The target was the NrdI flavodoxin protein of Candidatus Hepatoplasma crinochetorum: MKFVYFSLTGNTKKIADKLALFECQEIKKDLFINDKYILIASSVGFGQIQSEVKDFLTKNSKNMIGVIGSGNRNWGQSYCKAAKTIAKDYDVKYFASIELAGTTTQIVELRKNILEYLNGN

The starting design was a helical minibinder of 91 residues: SENLTPEEEEDLKTKLILYIMATLDFISFILSQRYYEKVAGKVPVTEEFREKVRKKYRKILTAAWNKLEAMDVKDLKKALKKAKKEYKKVQ

The predicted pose of the binder on its target:
Amino acid sequence: MKFVYFSLTGNTKKIADKLALFECQEIKKDLFINDKYILIASSVGFGQIQSEVKDFLTKNSKNMIGVIGSGNRNWGQSYCKAAKTIAKDYDVKYFASIELAGTTTQIVELRKNILEYLNGN
Amino acid sequence: SENLTPEEEEDLKTKLILYIMATLDFISFILSQRYYEKVAGKVPVTEEFREKVRKKYRKILTAAWNKLEAMDVKDLKKALKKAKKEYKKVQ
């Protein structure tokens, strides 16, 4: 199991590091993942998905088990929309929307939910 | 950059806009958190109060997005440099 992320401002990597559950892998051009993974996706604006994430998912969607969103509530209805769209389009678990790098409370709750999901499934 | 197809140029513009907006978004979050801390002794910082502040920043961020969409790559690169400078000021 891995966390996979693409970071514009470092927030998705910080979420993975704070969770401290799995090995982290940054999306790079031509990356192929053989492990099951949870995607940590940045959302900004109106739900646009970064082309780097789109390209990765064309080759790696089969092993994705869920998505964590990083965003800003300032976008209102669009808060974490890119991450939610990915989870919906690929029919995988949407674990949580996290404000940027997340508060301690958000990370503790998210860690618990991930572990419960993995134990129950 | 001067040899980009229209499709490659549009993709680069999109990448630049997203990077600029992610930077401005992070700045807006930092500034809003500082504002809540500053006023907490003067007003109740309820979720309703926070939503009013979010609506204000949403207007600012939306206006910034629309302005960036009208820029060419050269101006977007300048805007990114400016956004990174502003980020350093709030750290």

The site was built mostly from target loops: one around L8, another running from V44 through F46 to Q50, and a third carrying L100, together with the largely helical stretch from N72 to W75. The binder's first helix lay across this surface from target E52 to L100, while its second helix covered target R73 to W75 and reached over to F46. All the structures and mutational effects described here came from computation, and none was measured in an experiment.

The first mutant, L61I+W65T, was a far poorer predicted binder than the starting design. On the binder's second helix, L61 had rested against target W75, and W65 had covered target G45, F46 and Q48. The mutant could not be placed reliably on the target. Threonine offers little of an indole's broad surface, which is a plausible cause, although the change at 61 may have contributed.

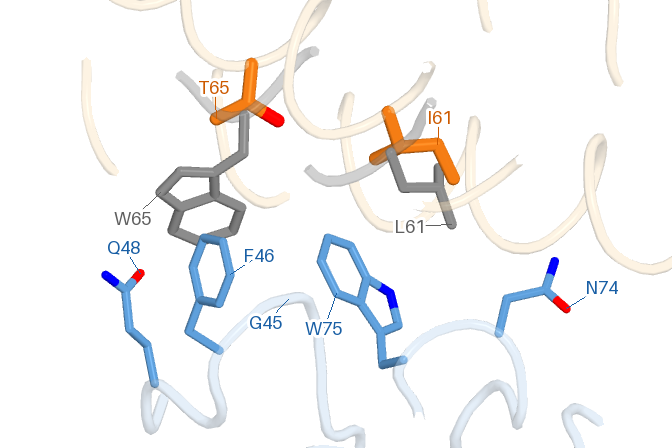
Binder W65T and L61I near target G45, F46, Q48 and W75, with old side chains in gray, new ones in orange and target residues in blue. These views use one predicted model apiece and draw its polar contacts as dashes; only those that persist from model to model count as bonds in the text.

D25V, in the first helix, was predicted to be severely damaging. The aspartate had hydrogen-bonded to target N72 and W75, and with valine no convincing complex emerged. A valine side chain cannot accept hydrogen bonds, so this single mutation suggested that polar contacts at 25 helped anchor the binder.

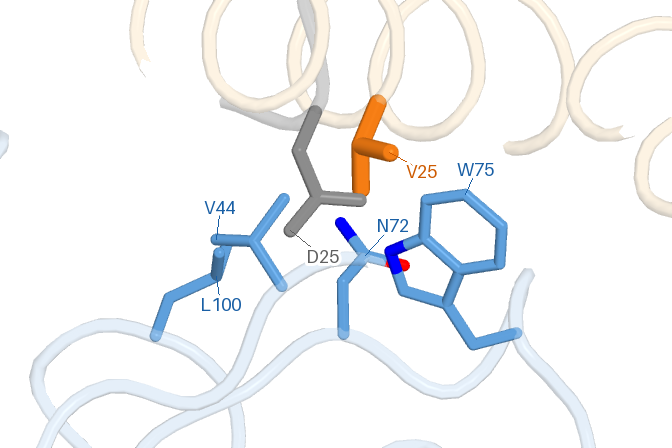
Binder D25V among target V44, N72, W75 and L100.

S28M+R54K underperformed badly in silico. Binder S28 had hydrogen-bonded to target N72 and N74, while R54 lay against target R73 and N74, and the mutant had no dependable binding mode. Methionine removes the hydroxyl and adds bulk, whereas lysine keeps the charge, so I suspected position 28, though the pair did not separate the two.

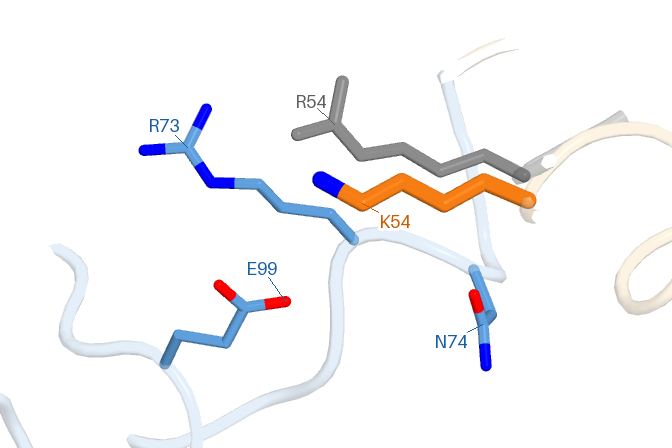
Binder R54K beside target R73, N74 and E99.

N66F was predicted to be tolerated, without a gain, and was not kept. The second-helix asparagine had no consistent partner, and the phenylalanine reached target F46. Meanwhile binder D25 lost touch with target V44, so the extra contact at the rim may have been offset elsewhere.

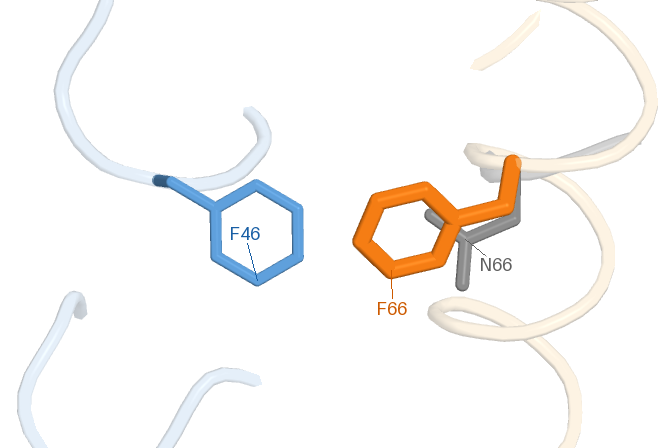
Binder N66F next to target F46.

Y57H+R58A+W65L gave a much poorer predicted binder. Binder Y57 and R58 had both leaned on target N74, with R58 also bonding to its backbone and touching target W75, while binder W65 covered the target's F46 loop. Shrinking all three left the docking uncertain, probably because the second helix lost much of its contact surface at once.

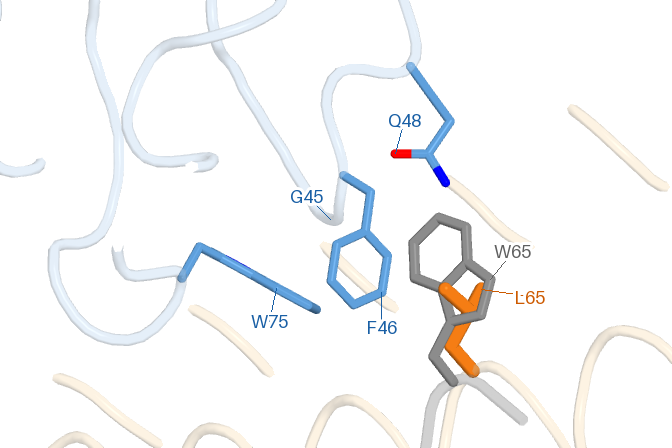
Binder W65L facing target G45, F46, Q48 and W75.

L18Y outperformed the starting design in silico and became the best design so far. The first-helix leucine had touched only target Q50. Tyrosine kept that contact, extended to target L8 and V44, and hydrogen-bonded to the backbone of target S42 and V44. Binder W65 also picked up target V44 and W75, and binder F29 reached target N72. The ring apparently filled the space between the loops better, though its contribution could not yet be told from the hydroxyl's.

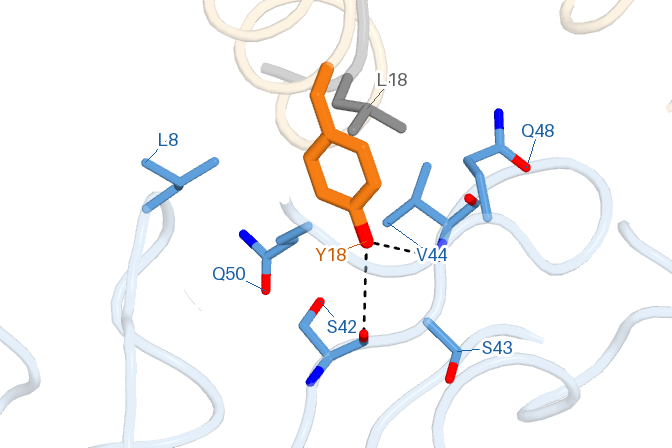
Binder L18Y with target L8, S42, V44 and Q50.

On that background, F26Y+S28E+R54M was predicted to be highly damaging. Binder F26 had been lying against target T9, N11 and L100, binder S28 bonding to target N72 and N74, and binder R54 flanking target R73. No trustworthy arrangement remained to inspect. A longer residue at 28 had again accompanied a collapse, consistent with limited room there, but the other mutations could also have been responsible.

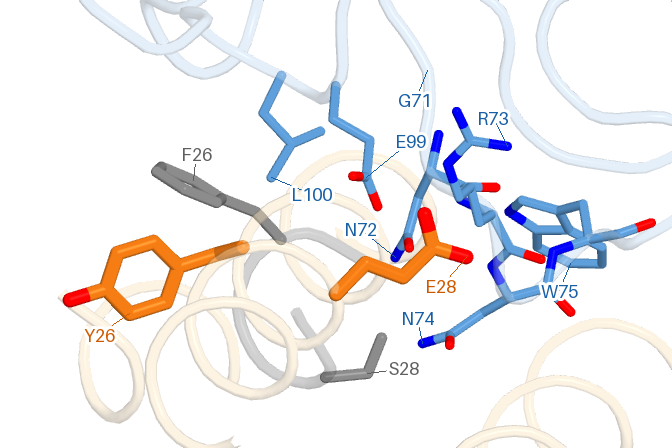
Binder F26Y and S28E, laid onto the earlier design's pose, near target N72, N74, E99 and L100.

K15L+Y18F+F29Y was a poorer predicted binder than the best design so far. Binder residue 15 exchanged target E52 for F6, and F18 retained target L8 and Q50 but traded V44 for Q48 and lost the backbone hydrogen bonds. Binder Y29 kept the same neighbours as the phenylalanine. Removing a lysine from beside a glutamate may have cost something, but no single mutation could be blamed.

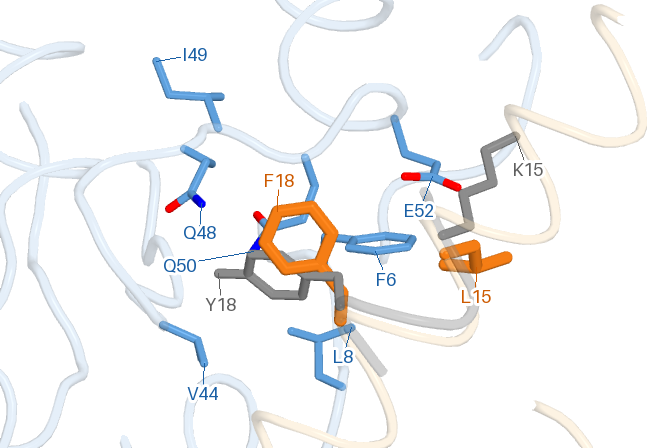
Binder Y18F and K15L near target F6, L8, Q50 and E52.

A22T+D25L underperformed by a wide margin in silico. Binder A22 had only grazed target L8, T9 and V44, whereas D25 supplied hydrogen bonds to target N72 and W75. As with valine, a hydrophobic residue at 25 came with no credible docking, so losing the carboxylate may have been enough, whatever the threonine did.

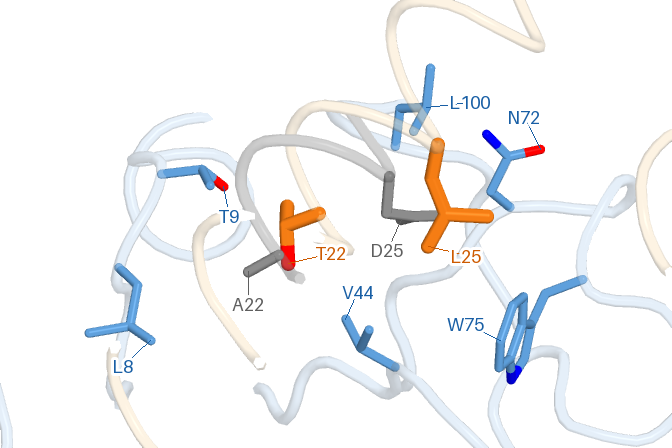
Binder D25L and A22T among target L8, T9, V44, N72 and W75.

F26D+F29H+T62I was predicted to be advantageous, and all three mutations were carried forward. Where binder F26 had merely rested on target T9 and N11, aspartate hydrogen-bonded to both, plausibly a better match for these polar groups. Binder H29 kept target L100 but gave up N72 and E99, and I62 touched target F46 as the threonine had. Elsewhere binder K15 formed a salt bridge with target E52, while binder Y18 and D25 each lost a hydrogen bond involving backbone. D26 was the most appealing explanation, but it was not tested alone.

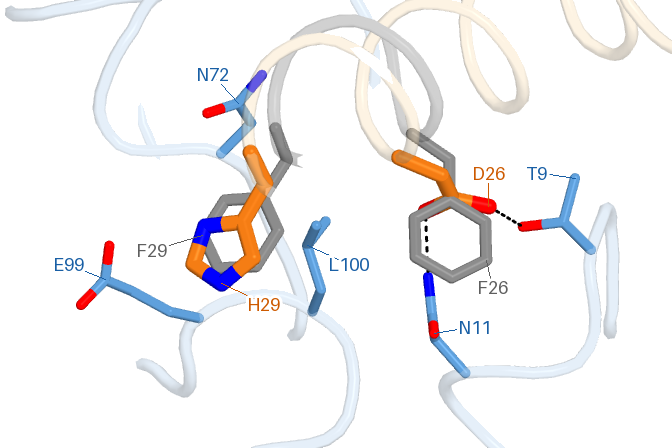
Binder F26D and F29H with target T9, N11, E99 and L100.

A22I+D25E+D26M was a far poorer predicted binder than this new design. Binder A22 had sat against target L8, and the two aspartates had bonded to target N72 and W75 on one side and T9 and N11 on the other. The mutant found no well-defined position. Added bulk in the middle of the first helix and the loss of the carboxylate at 26 were both reasonable suspects.

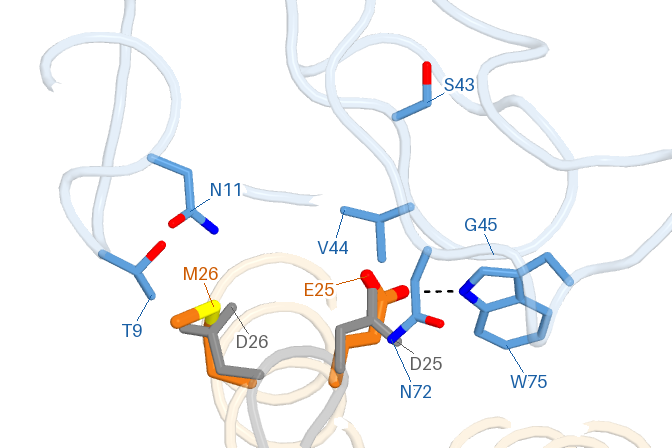
Binder D25E and D26M near target T9, N11, N72 and W75.

D25N underperformed in silico. The asparagine preserved the hydrogen bonds to target N72 and W75 and added contact with V44, and binder Y18 regained its bonds to the target backbone, although binder K15 lost its salt bridge. The local contacts did not explain the decline. Since the two side chains have nearly the same shape, I inferred that the negative charge at 25 mattered.

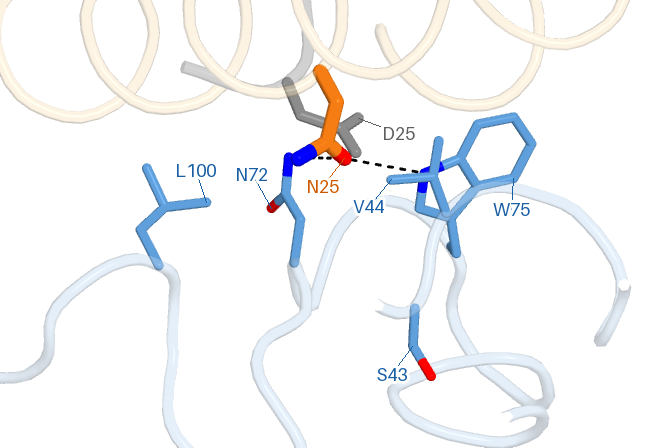
Binder D25N beside target V44, N72 and W75.

L61A was predicted to be tolerated, and with no clear change the leucine stayed. Alanine still touched target W75, and small shifts elsewhere brought binder D11 into a hydrogen bond with target S51 and took binder Y18 off target V44. Position 61 seemed not to need bulk, which pointed toward W65T as the likelier trouble in the first mutant.

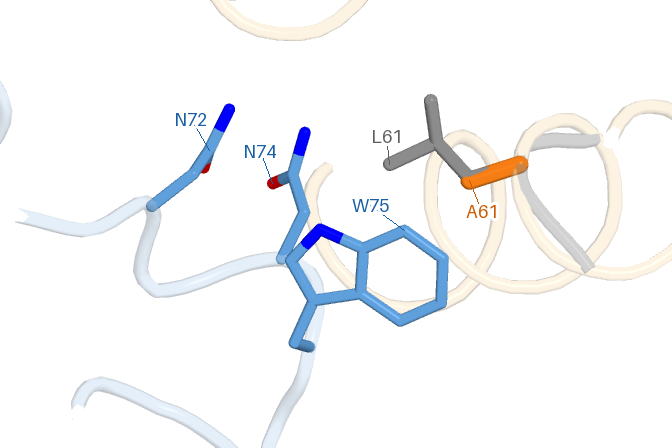
Binder L61A near target N72, N74 and W75.

Y18L+A22H+R54Y was predicted to be very damaging. Leucine at 18 fell back to target Q50 alone, giving up L8, V44 and Q48, while H22 pressed against target L8 and S42 to V44. Binder Y54 kept the arginine's neighbours, but binder Y57 lost target N74 and binder W65 lost target F46. Undoing the earlier gain at 18 probably hurt, and the bulky histidine may have shifted the binder.

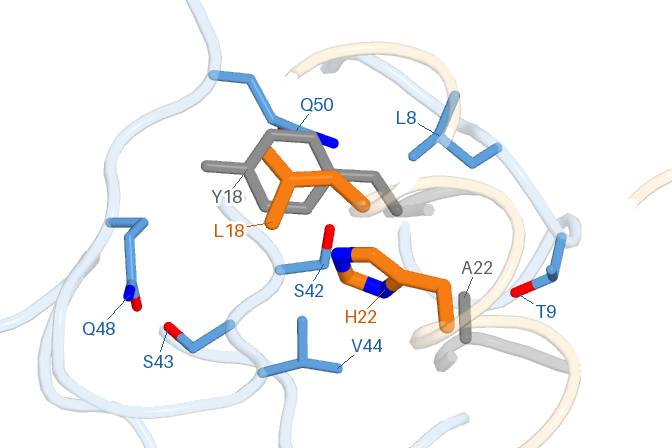
Binder A22H and Y18L with target L8, S42, S43, V44 and Q50.

A22S+D26E+Y57V made a poorer predicted binder. Binder S22 still met target L8 and V57 still met target N74, but E26 bonded only to target N11, having lost T9. The shorter aspartate may be better placed to bridge both, though the accompanying mutations left that unproven.

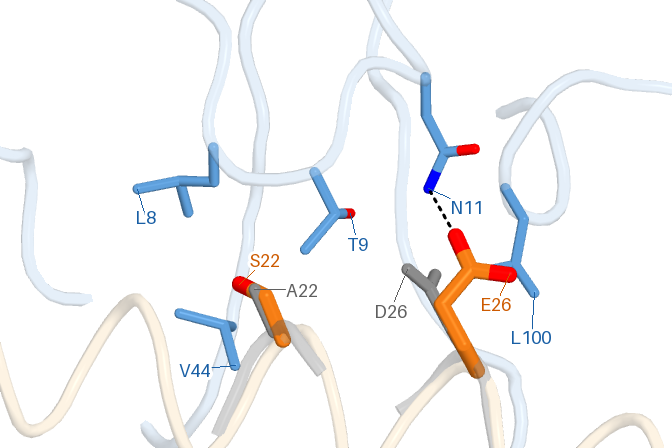
Binder D26E and A22S near target L8, T9 and N11.

Y18F+S32Q was a better predicted binder and became the best design so far. Binder S32 had scarcely reached target N74, and the longer glutamine hydrogen-bonded to it. Binder Y18 had by now no steady hydrogen bonds to lose, and phenylalanine retained target L8, Q48 and Q50 while releasing V44. Binder D11 also bonded to target S51, and binder L61 reached target N74. The credit could not be divided, but the hydroxyl at 18 appeared dispensable here.

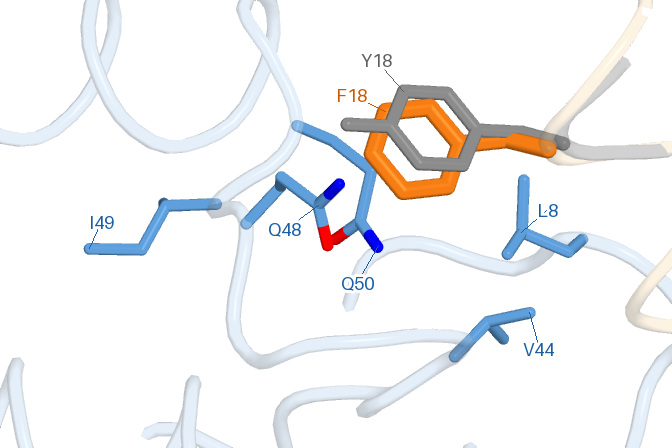
Binder Y18F among target L8, V44, Q48 and Q50.

Y57I+Y87L came out about level in silico and was not adopted. Isoleucine at 57 lay against target N74 as the tyrosine had, suggesting that this contact did not require a ring. Position 87, on the binder's third helix, had no lasting contact with the target before or after.

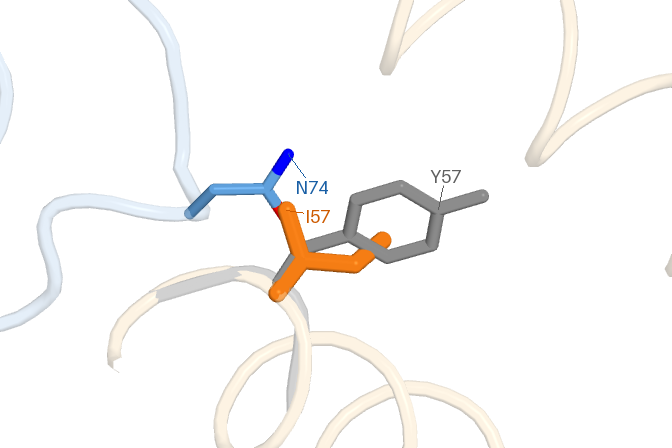
Binder Y57I against target N74.

K15Q+E47L was predicted to be tolerated, leaving the best design so far unchanged. Binder Q15 replaced the salt bridge to target E52 with a hydrogen bond, and L47 abandoned the salt bridge to target R73 altogether. These peripheral charge pairs seemed to contribute little, as is common for ones exposed to water.

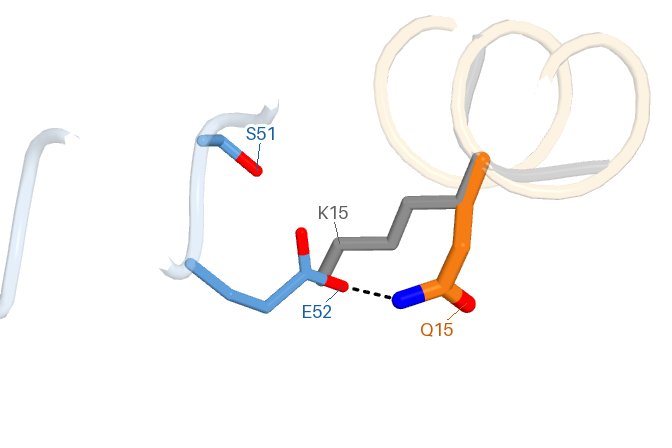
Binder K15Q beside target S51 and E52.

F18Y+D25E+L61A underperformed the best design so far in silico. Binder Y18 traded target Q48 for V44, and A61 kept target W75 but lost N74. Binder E25 still bonded to target W75 and reached the backbone of G45, but its hydrogen bond to target N72 now involved only the binder's backbone. Binder W65 also slipped off target V44 and Q48. Since Y18 and A61 had each been acceptable earlier, the extra length at 25 was the likeliest cause.

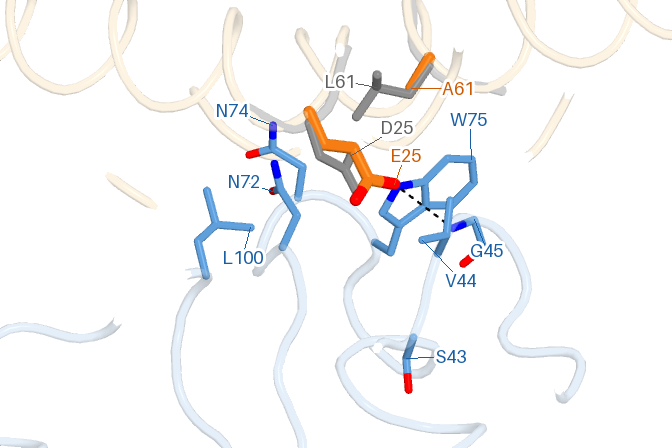
Binder D25E and L61A with target G45, N72, N74 and W75.

The best design overall carried L18F+F26D+F29H+S32Q+T62I and was a far better predicted binder than the start, with a confidently modelled interface: SENLTPEEEEDLKTKLIFYIMATLDDISHILQQRYYEKVAGKVPVTEEFREKVRKKYRKILIAAWNKLEAMDVKDLKKALKKAKKEYKKVQ

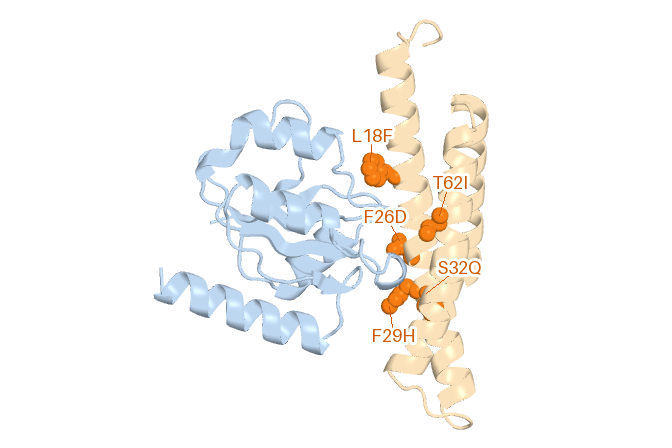
The whole final complex, with the target in pale blue, the binder in pale orange and side chains that differ from the start as orange spheres.

Against this target, the predictions favored a polar centre flanked by aromatic residues. At the centre was binder D25, bonding to target N72 and W75, where even asparagine fell short and mutants with hydrophobic replacements fared very badly. Around it, the best design had an aspartate at 26 for target T9 and N11, a small serine at 28 for target N72 and N74, and a glutamine at 32 for target N74, although these positions were only varied in combinations.

On the flanks, the predictions favored an aromatic ring at binder 18, between target L8 and Q50, and supported keeping binder W65 over the target's V44 to Q48 loop and binder R58 against target N74 and W75. Binder positions 15, 47, 57, 61 and 66 each accepted a substitution with little change. The things to avoid were any replacement of D25 and, on the weaker evidence of combined mutations, larger residues at binder 22 or 28 and smaller ones at 65.